Designing an antibody Fv against the Tn916 excisionase

How does an antibody hold a surface that is greasy in one place and charged right next door? Our site on the transposon Tn916 excisionase from Selenomonadaceae sets leucines and tyrosines beside a lysine, an arginine and glutamates. A binder has to cover the nonpolar groups without burying a charge that has no partner. Every structure and effect we discuss is computed, and none has been confirmed by experiment.

Here is the target: MKTEIAPEAKYCMTVEEAAAYFNVGIKRLICLLESPEGADLMLMVGVKRLVKRKKMEQYLDRLYSL

And here is our starting Fv: VH: QVQLLESGGGLVQPGRSLRLSCAASGFTLSKHSMHWVRQPPGKGLEWVSGSYVRRGTTVYADSVKGRFTISRDSAKNSLHLQMNSLRVEDTALYYCAKLFLLLENLFNDDDGDDIWGQGTMVTVSS VL: AIRMTQSPSSLSASVGDRVTITCRASQSIVFMLNWYQQKPGKAPNLLIYAADDLQSGVPSRFSGSGSGTDFTLTISSLQPEDFATYYCQQDYSTLLTFGGGTKVEIK

Binder residues carry HC or LC, for heavy or light chain, and all others belong to the target. Numbering is sequential along each chain.

At the outset, CDR-H3 lies across the site, with HC L102, L103, L106 and F107 supplying nonpolar contacts and HC N108 hydrogen-bonding to target N23 and G25. CDR-L1 gathers around target C31, while LC D52 and D53 form salt bridges with target K27. Each step starts from the running best.

Step 1. Computationally, the binder carrying LC M32L compares unfavorably with the running best. This CDR-L1 methionine rests against target C31, and so does the leucine. A branched side chain may fit there less comfortably than a flexible one, but with contacts both gained and lost elsewhere, the cause is unclear. We keep methionine.

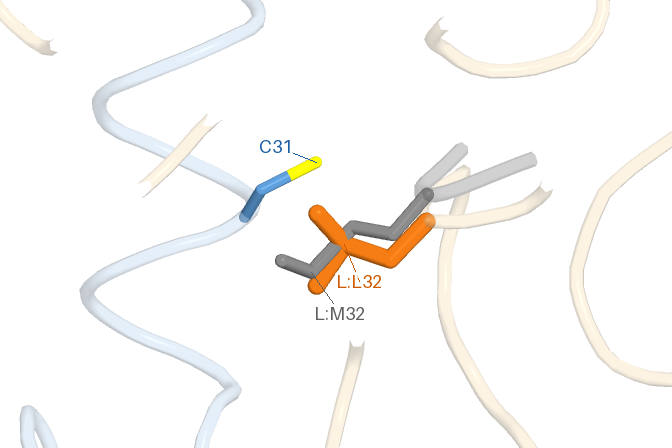
LC M32L beside target C31, with the old side chain in gray, the new one in orange and the target in blue. Throughout, dashed lines are the polar contacts of just the one model drawn; the description keeps to bonds found in a majority of the models.

Step 2. After HC L102F/F107N, predicted binding is far worse than that of the running best. HC L102 lies against target R28 and C31, and HC F107 covers target V24, L60 and Y64. The variant cannot be placed reliably on the target. Crowding by the new ring or loss of the old ring's nonpolar surface could each be responsible, and we keep neither substitution.

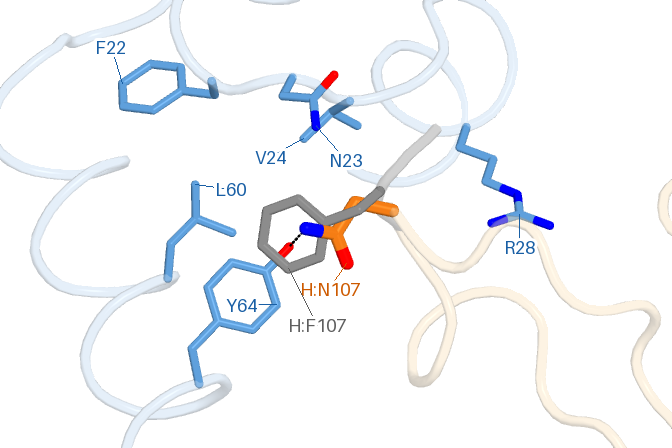
HC F107N among target F22, N23, V24, R28, L60 and Y64.

Step 3. HC K31D is expected to leave the binder holding the target about as tightly as before. Neither lysine nor aspartate makes a lasting contact from this CDR-H1 position, which probably explains why even a charge reversal matters so little. The lysine stays.

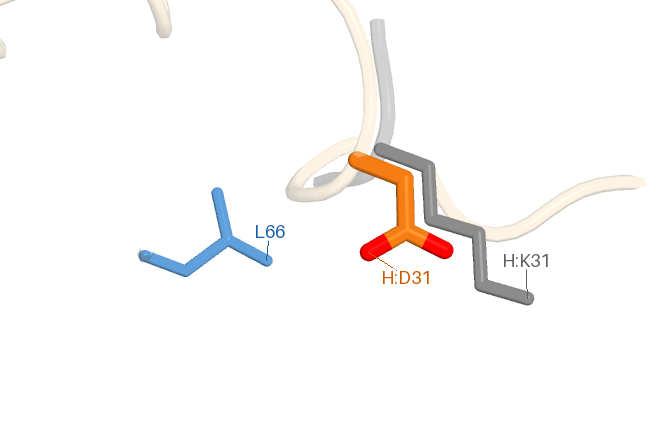
HC K31D, shown with target L66.

Step 4. In the HC L103N variant, the modelled hold on the target is weaker. The leucine packs against target L32, whereas asparagine only grazes L32 and S35. Further along CDR-H3, HC F107 loses target L60, and HC N108 loses its packing and backbone hydrogen bond with target N23. A polar amide seems a poor partner for this greasy spot, so we retain leucine.

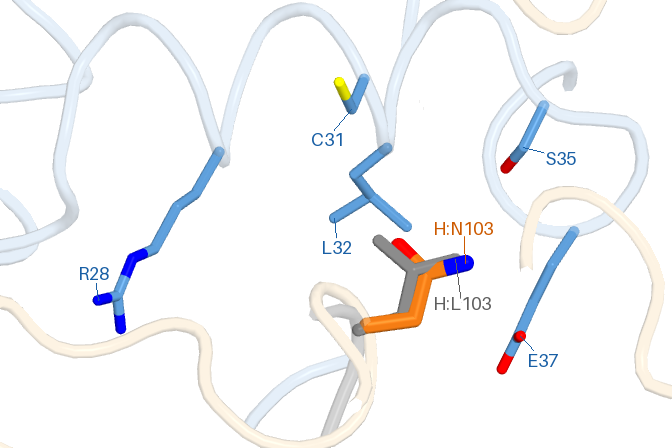
HC L103N with target R28, C31, L32, S35 and E37.

Step 5. By computation, the binder carrying HC L102W compares very unfavorably with the running best. Where leucine sits against target R28 and C31, tryptophan yields no dependable bound arrangement. Phenylalanine here is also part of a large loss in step 2, so we can infer that there is little room for a ring against this helix. Leucine remains.

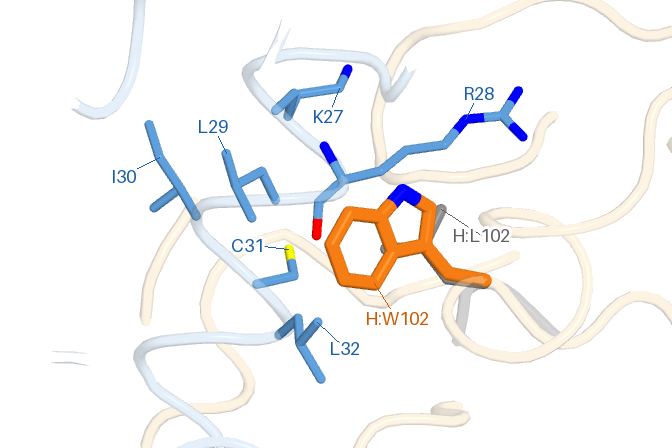
HC L102W laid onto the earlier design's pose, with target residues K27 through L32.

Step 6. With LC Y49R/Y92S, computed binding is worse than that of the running best. LC Y49, in the framework, brushes target R28, and LC Y92, in CDR-L3, skims target E34, S35 and P36. Neither replacement keeps a steady contact. Those light touches may count, or the new arginine may be repelled by target R28. We cannot separate the effects, and both tyrosines stay.

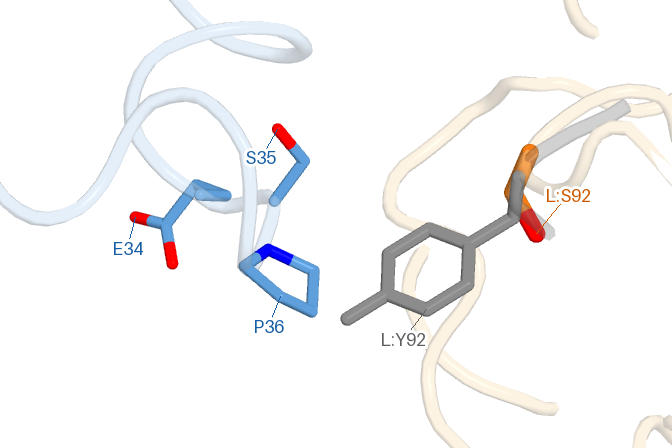
LC Y92S with target E34, S35 and P36.

Step 7. HC L106W/LC Y92L is predicted to leave the binder attached far less tightly. We begin with HC L106 against target V24 and LC Y92 at the rim of the site, and end with no trustworthy picture of the complex. The bulky indole may not fit where leucine does, although the light-chain substitution could contribute too. We drop both.

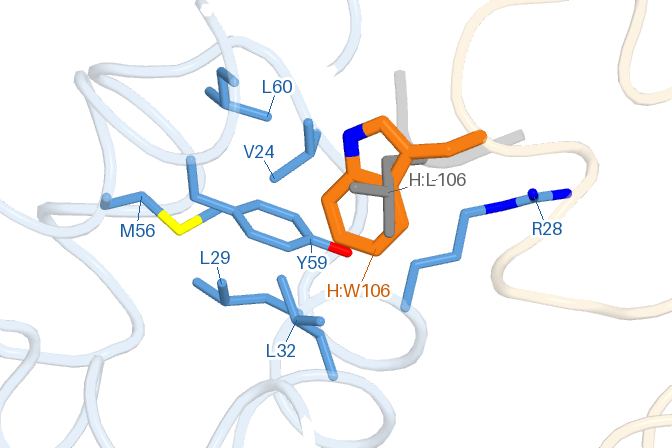
HC L106W with target V24, R28, L29, L32, M56, Y59 and L60.

Step 8. In the LC F31Q variant, the predicted hold on the target is stronger. The CDR-L1 phenylalanine touches target K27 and C31. Glutamine keeps only the K27 contact, while HC L103 gains packing against target E37. A polar side chain plausibly suits the surroundings of a charged lysine better, though no new hydrogen bond appears. This becomes the running best.

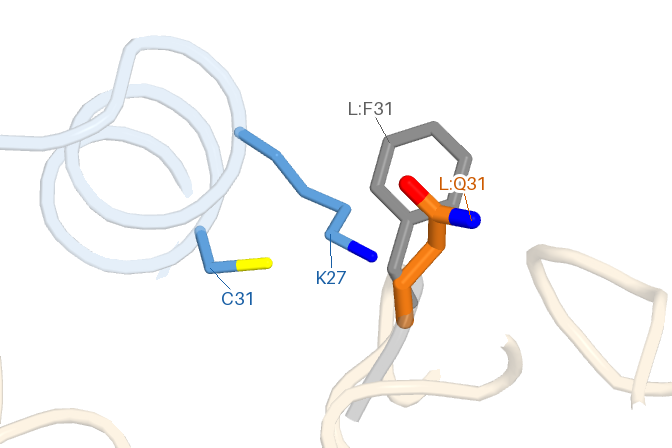
LC F31Q with target K27 and C31.

Step 9. Computationally, the binder carrying HC V53K/R55L compares favorably with the running best. In CDR-H2, HC position 53 has no stable contact before or after. HC R55 gives up its salt bridge to target E37, which the leucine hardly reaches, but HC R54 takes the bridge over. That neighbor may be better placed to pair with the glutamate. Neither substitution can claim the credit alone, and we carry both forward.

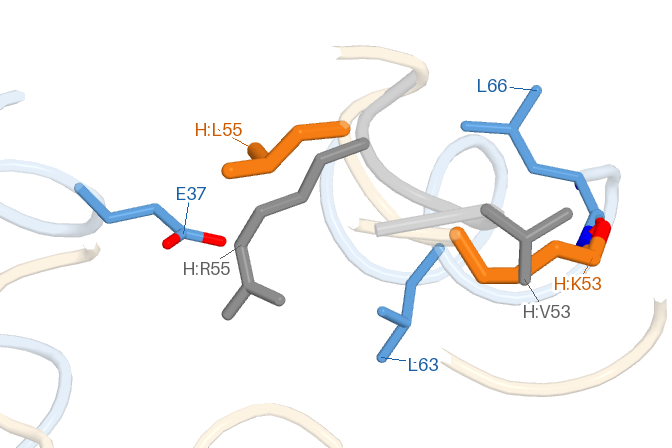
HC V53K/R55L with target E37, L63 and L66.

Step 10. Modelled binding after HC L106Y is far worse than that of the running best. By now the leucine lies against target R28 and L32 and shares a backbone hydrogen bond with target G25. Tyrosine packs against target V24 and R28, losing L32 and that bond, and HC N108 loses contacts with target N23 and V24. As with tryptophan, a large ring probably disturbs how the loop sits. We keep leucine.

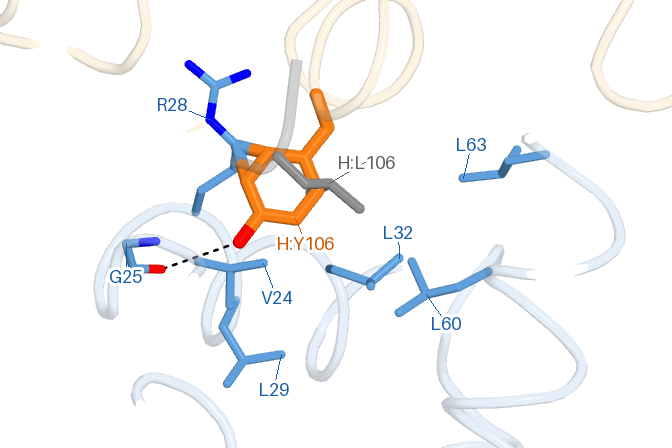
HC L106Y with target V24, G25, R28, L29, L32, L60 and L63.

Step 11. HC R54Y is expected to leave the binder gripping less tightly. The arginine packs against target E37 and L63 and forms the salt bridge to E37. Tyrosine keeps L63 and reaches target Y59, and HC D110 gains a hydrogen bond to target Y64, while HC L106 trades target R28 for L63. The new contacts apparently do not repay the lost charge pair, so arginine stays.

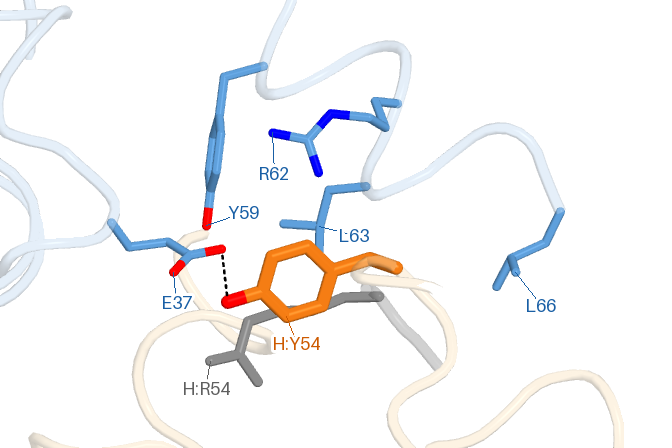
HC R54Y with target E37, Y59, R62, L63 and L66.

Step 12. In the HC T58N/F100Y variant, the computed hold on the target is essentially unchanged. These positions belong to CDR-H2 and CDR-H3, yet neither engages the target consistently with its old or new side chain. Being in a CDR does not by itself put a residue in the interface. Neither substitution is adopted.

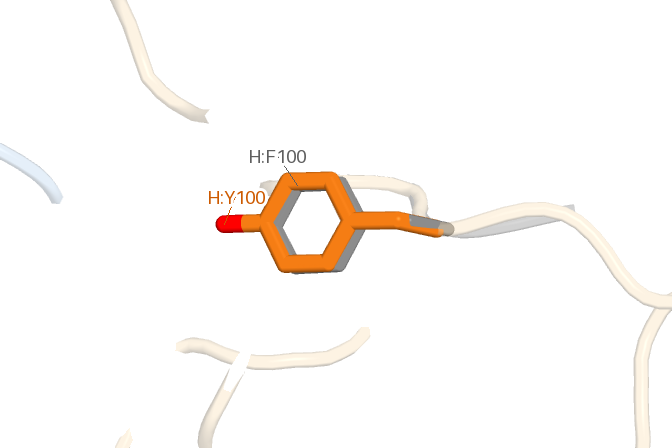
HC F100Y, with no target residue near enough to draw.

Step 13. In the calculations, the binder carrying LC A50D compares favorably with the running best. This CDR-L2 alanine offers only a backbone hydrogen bond to target K27. Aspartate preserves it, packs against K27 and adds a salt bridge to target R28, so both basic residues now have acidic partners. That seems to outweigh HC N108 losing its hydrogen bonds to target N23 and its packing with target V24. We carry the aspartate forward.

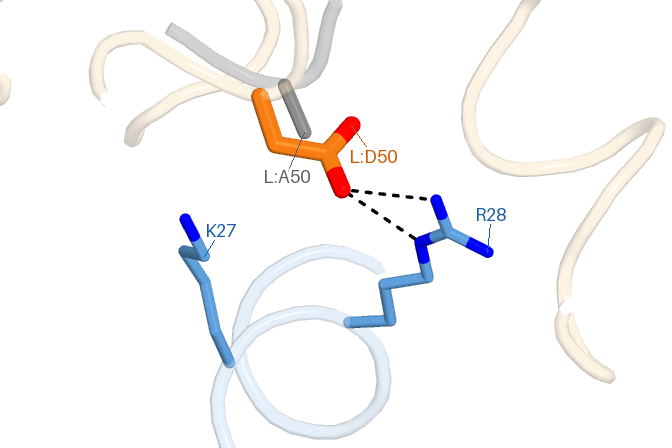
LC A50D with target K27 and R28.

Step 14. Predicted binding after LC L95P is worse than that of the running best. Neither residue makes sustained contact from this CDR-L3 position, and HC N108 even recovers its bonds to target N23, so the contacts do not explain the decline. Proline restricts the backbone and might reshape the loop. We stay with leucine.

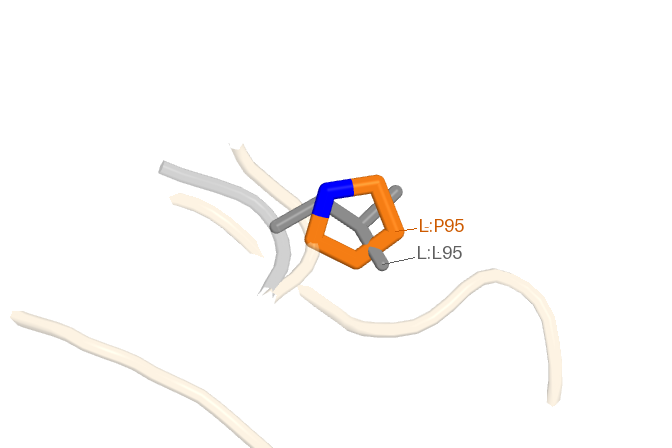
LC L95P, with no target residue close enough to show.

Step 15. HC K53R is predicted to loosen the binder's grip. The lysine has no regular partner, while arginine just reaches target L63 and S65. Meanwhile its neighbors lose contacts they hold in the running best: HC R54 its hydrogen bond and packing with target Y64, and HC L55 its packing with target L63. Despite gains elsewhere, the larger head group may unsettle CDR-H2. Lysine remains.

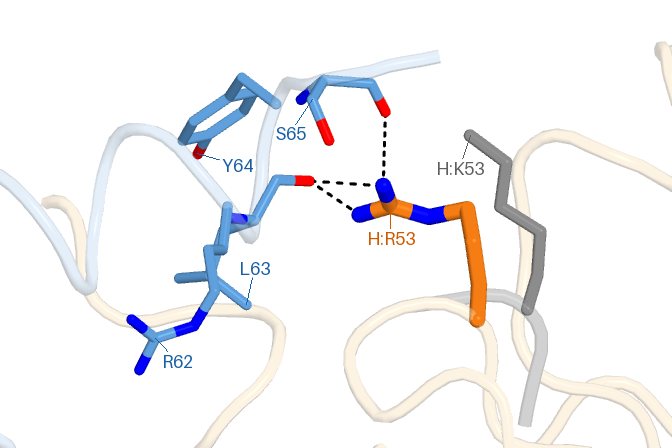
HC K53R with target R62, L63, Y64 and S65.

Step 16. In the HC L106Y/LC D53A variant, the modelled hold on the target is far weaker. HC L106 nestles among target V24, R28, L32 and Y64, and LC D53 pairs with target K27, but the variant finds no convincing placement. The tyrosine alone causes a large loss in step 10, so we cannot tell what removing the salt bridge adds. Neither substitution is kept.

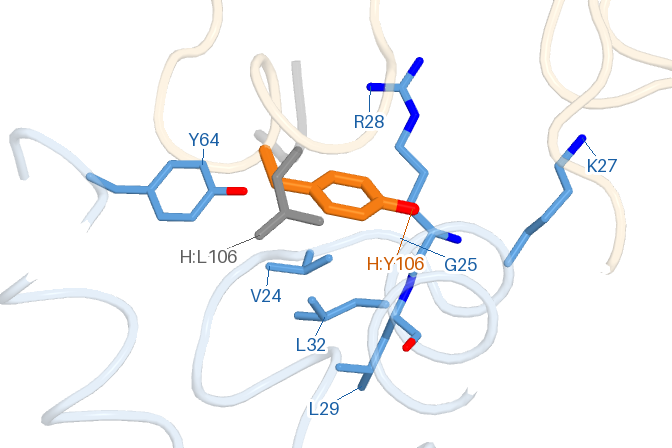
HC L106Y laid onto the earlier design's pose, with target V24, G25, K27, R28, L29, L32 and Y64.

Our overall best combines HC V53K/R55L with LC F31Q/A50D. It is predicted to bind far better than the start, through a confidently modelled interface.

Here is its sequence: VH: QVQLLESGGGLVQPGRSLRLSCAASGFTLSKHSMHWVRQPPGKGLEWVSGSYKRLGTTVYADSVKGRFTISRDSAKNSLHLQMNSLRVEDTALYYCAKLFLLLENLFNDDDGDDIWGQGTMVTVSS VL: AIRMTQSPSSLSASVGDRVTITCRASQSIVQMLNWYQQKPGKAPNLLIYDADDLQSGVPSRFSGSGSGTDFTLTISSLQPEDFATYYCQQDYSTLLTFGGGTKVEIK

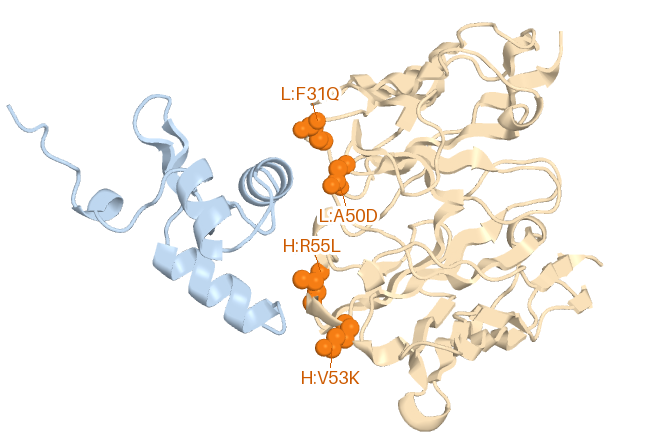
The whole final complex, with the target in pale blue, the binder in pale orange and the side chains that differ from the start as orange spheres.

So what does this target want? The predictions favor a nonpolar center supplied by CDR-H3: leucines at HC 102, 103 and 106 against target V24, R28, C31 and L32, and HC F107 reaching target L60, Y64 and L66. They disfavor large rings at HC 102 and 106, and a polar amide at HC 103.

Around that center, they favor matched charges. Aspartates at LC 50, 52 and 53 meet target K27 and R28, with glutamine preferred to phenylalanine at LC 31. An arginine at HC 54 pairs with target E37, beside a leucine at HC 55 that covers target L63. Finally, the predictions argue against tyrosine at HC 54, proline at LC 95 and replacing LC Y49 and Y92 together, and even against two swaps that look conservative, leucine for methionine at LC 32 and arginine for lysine at HC 53.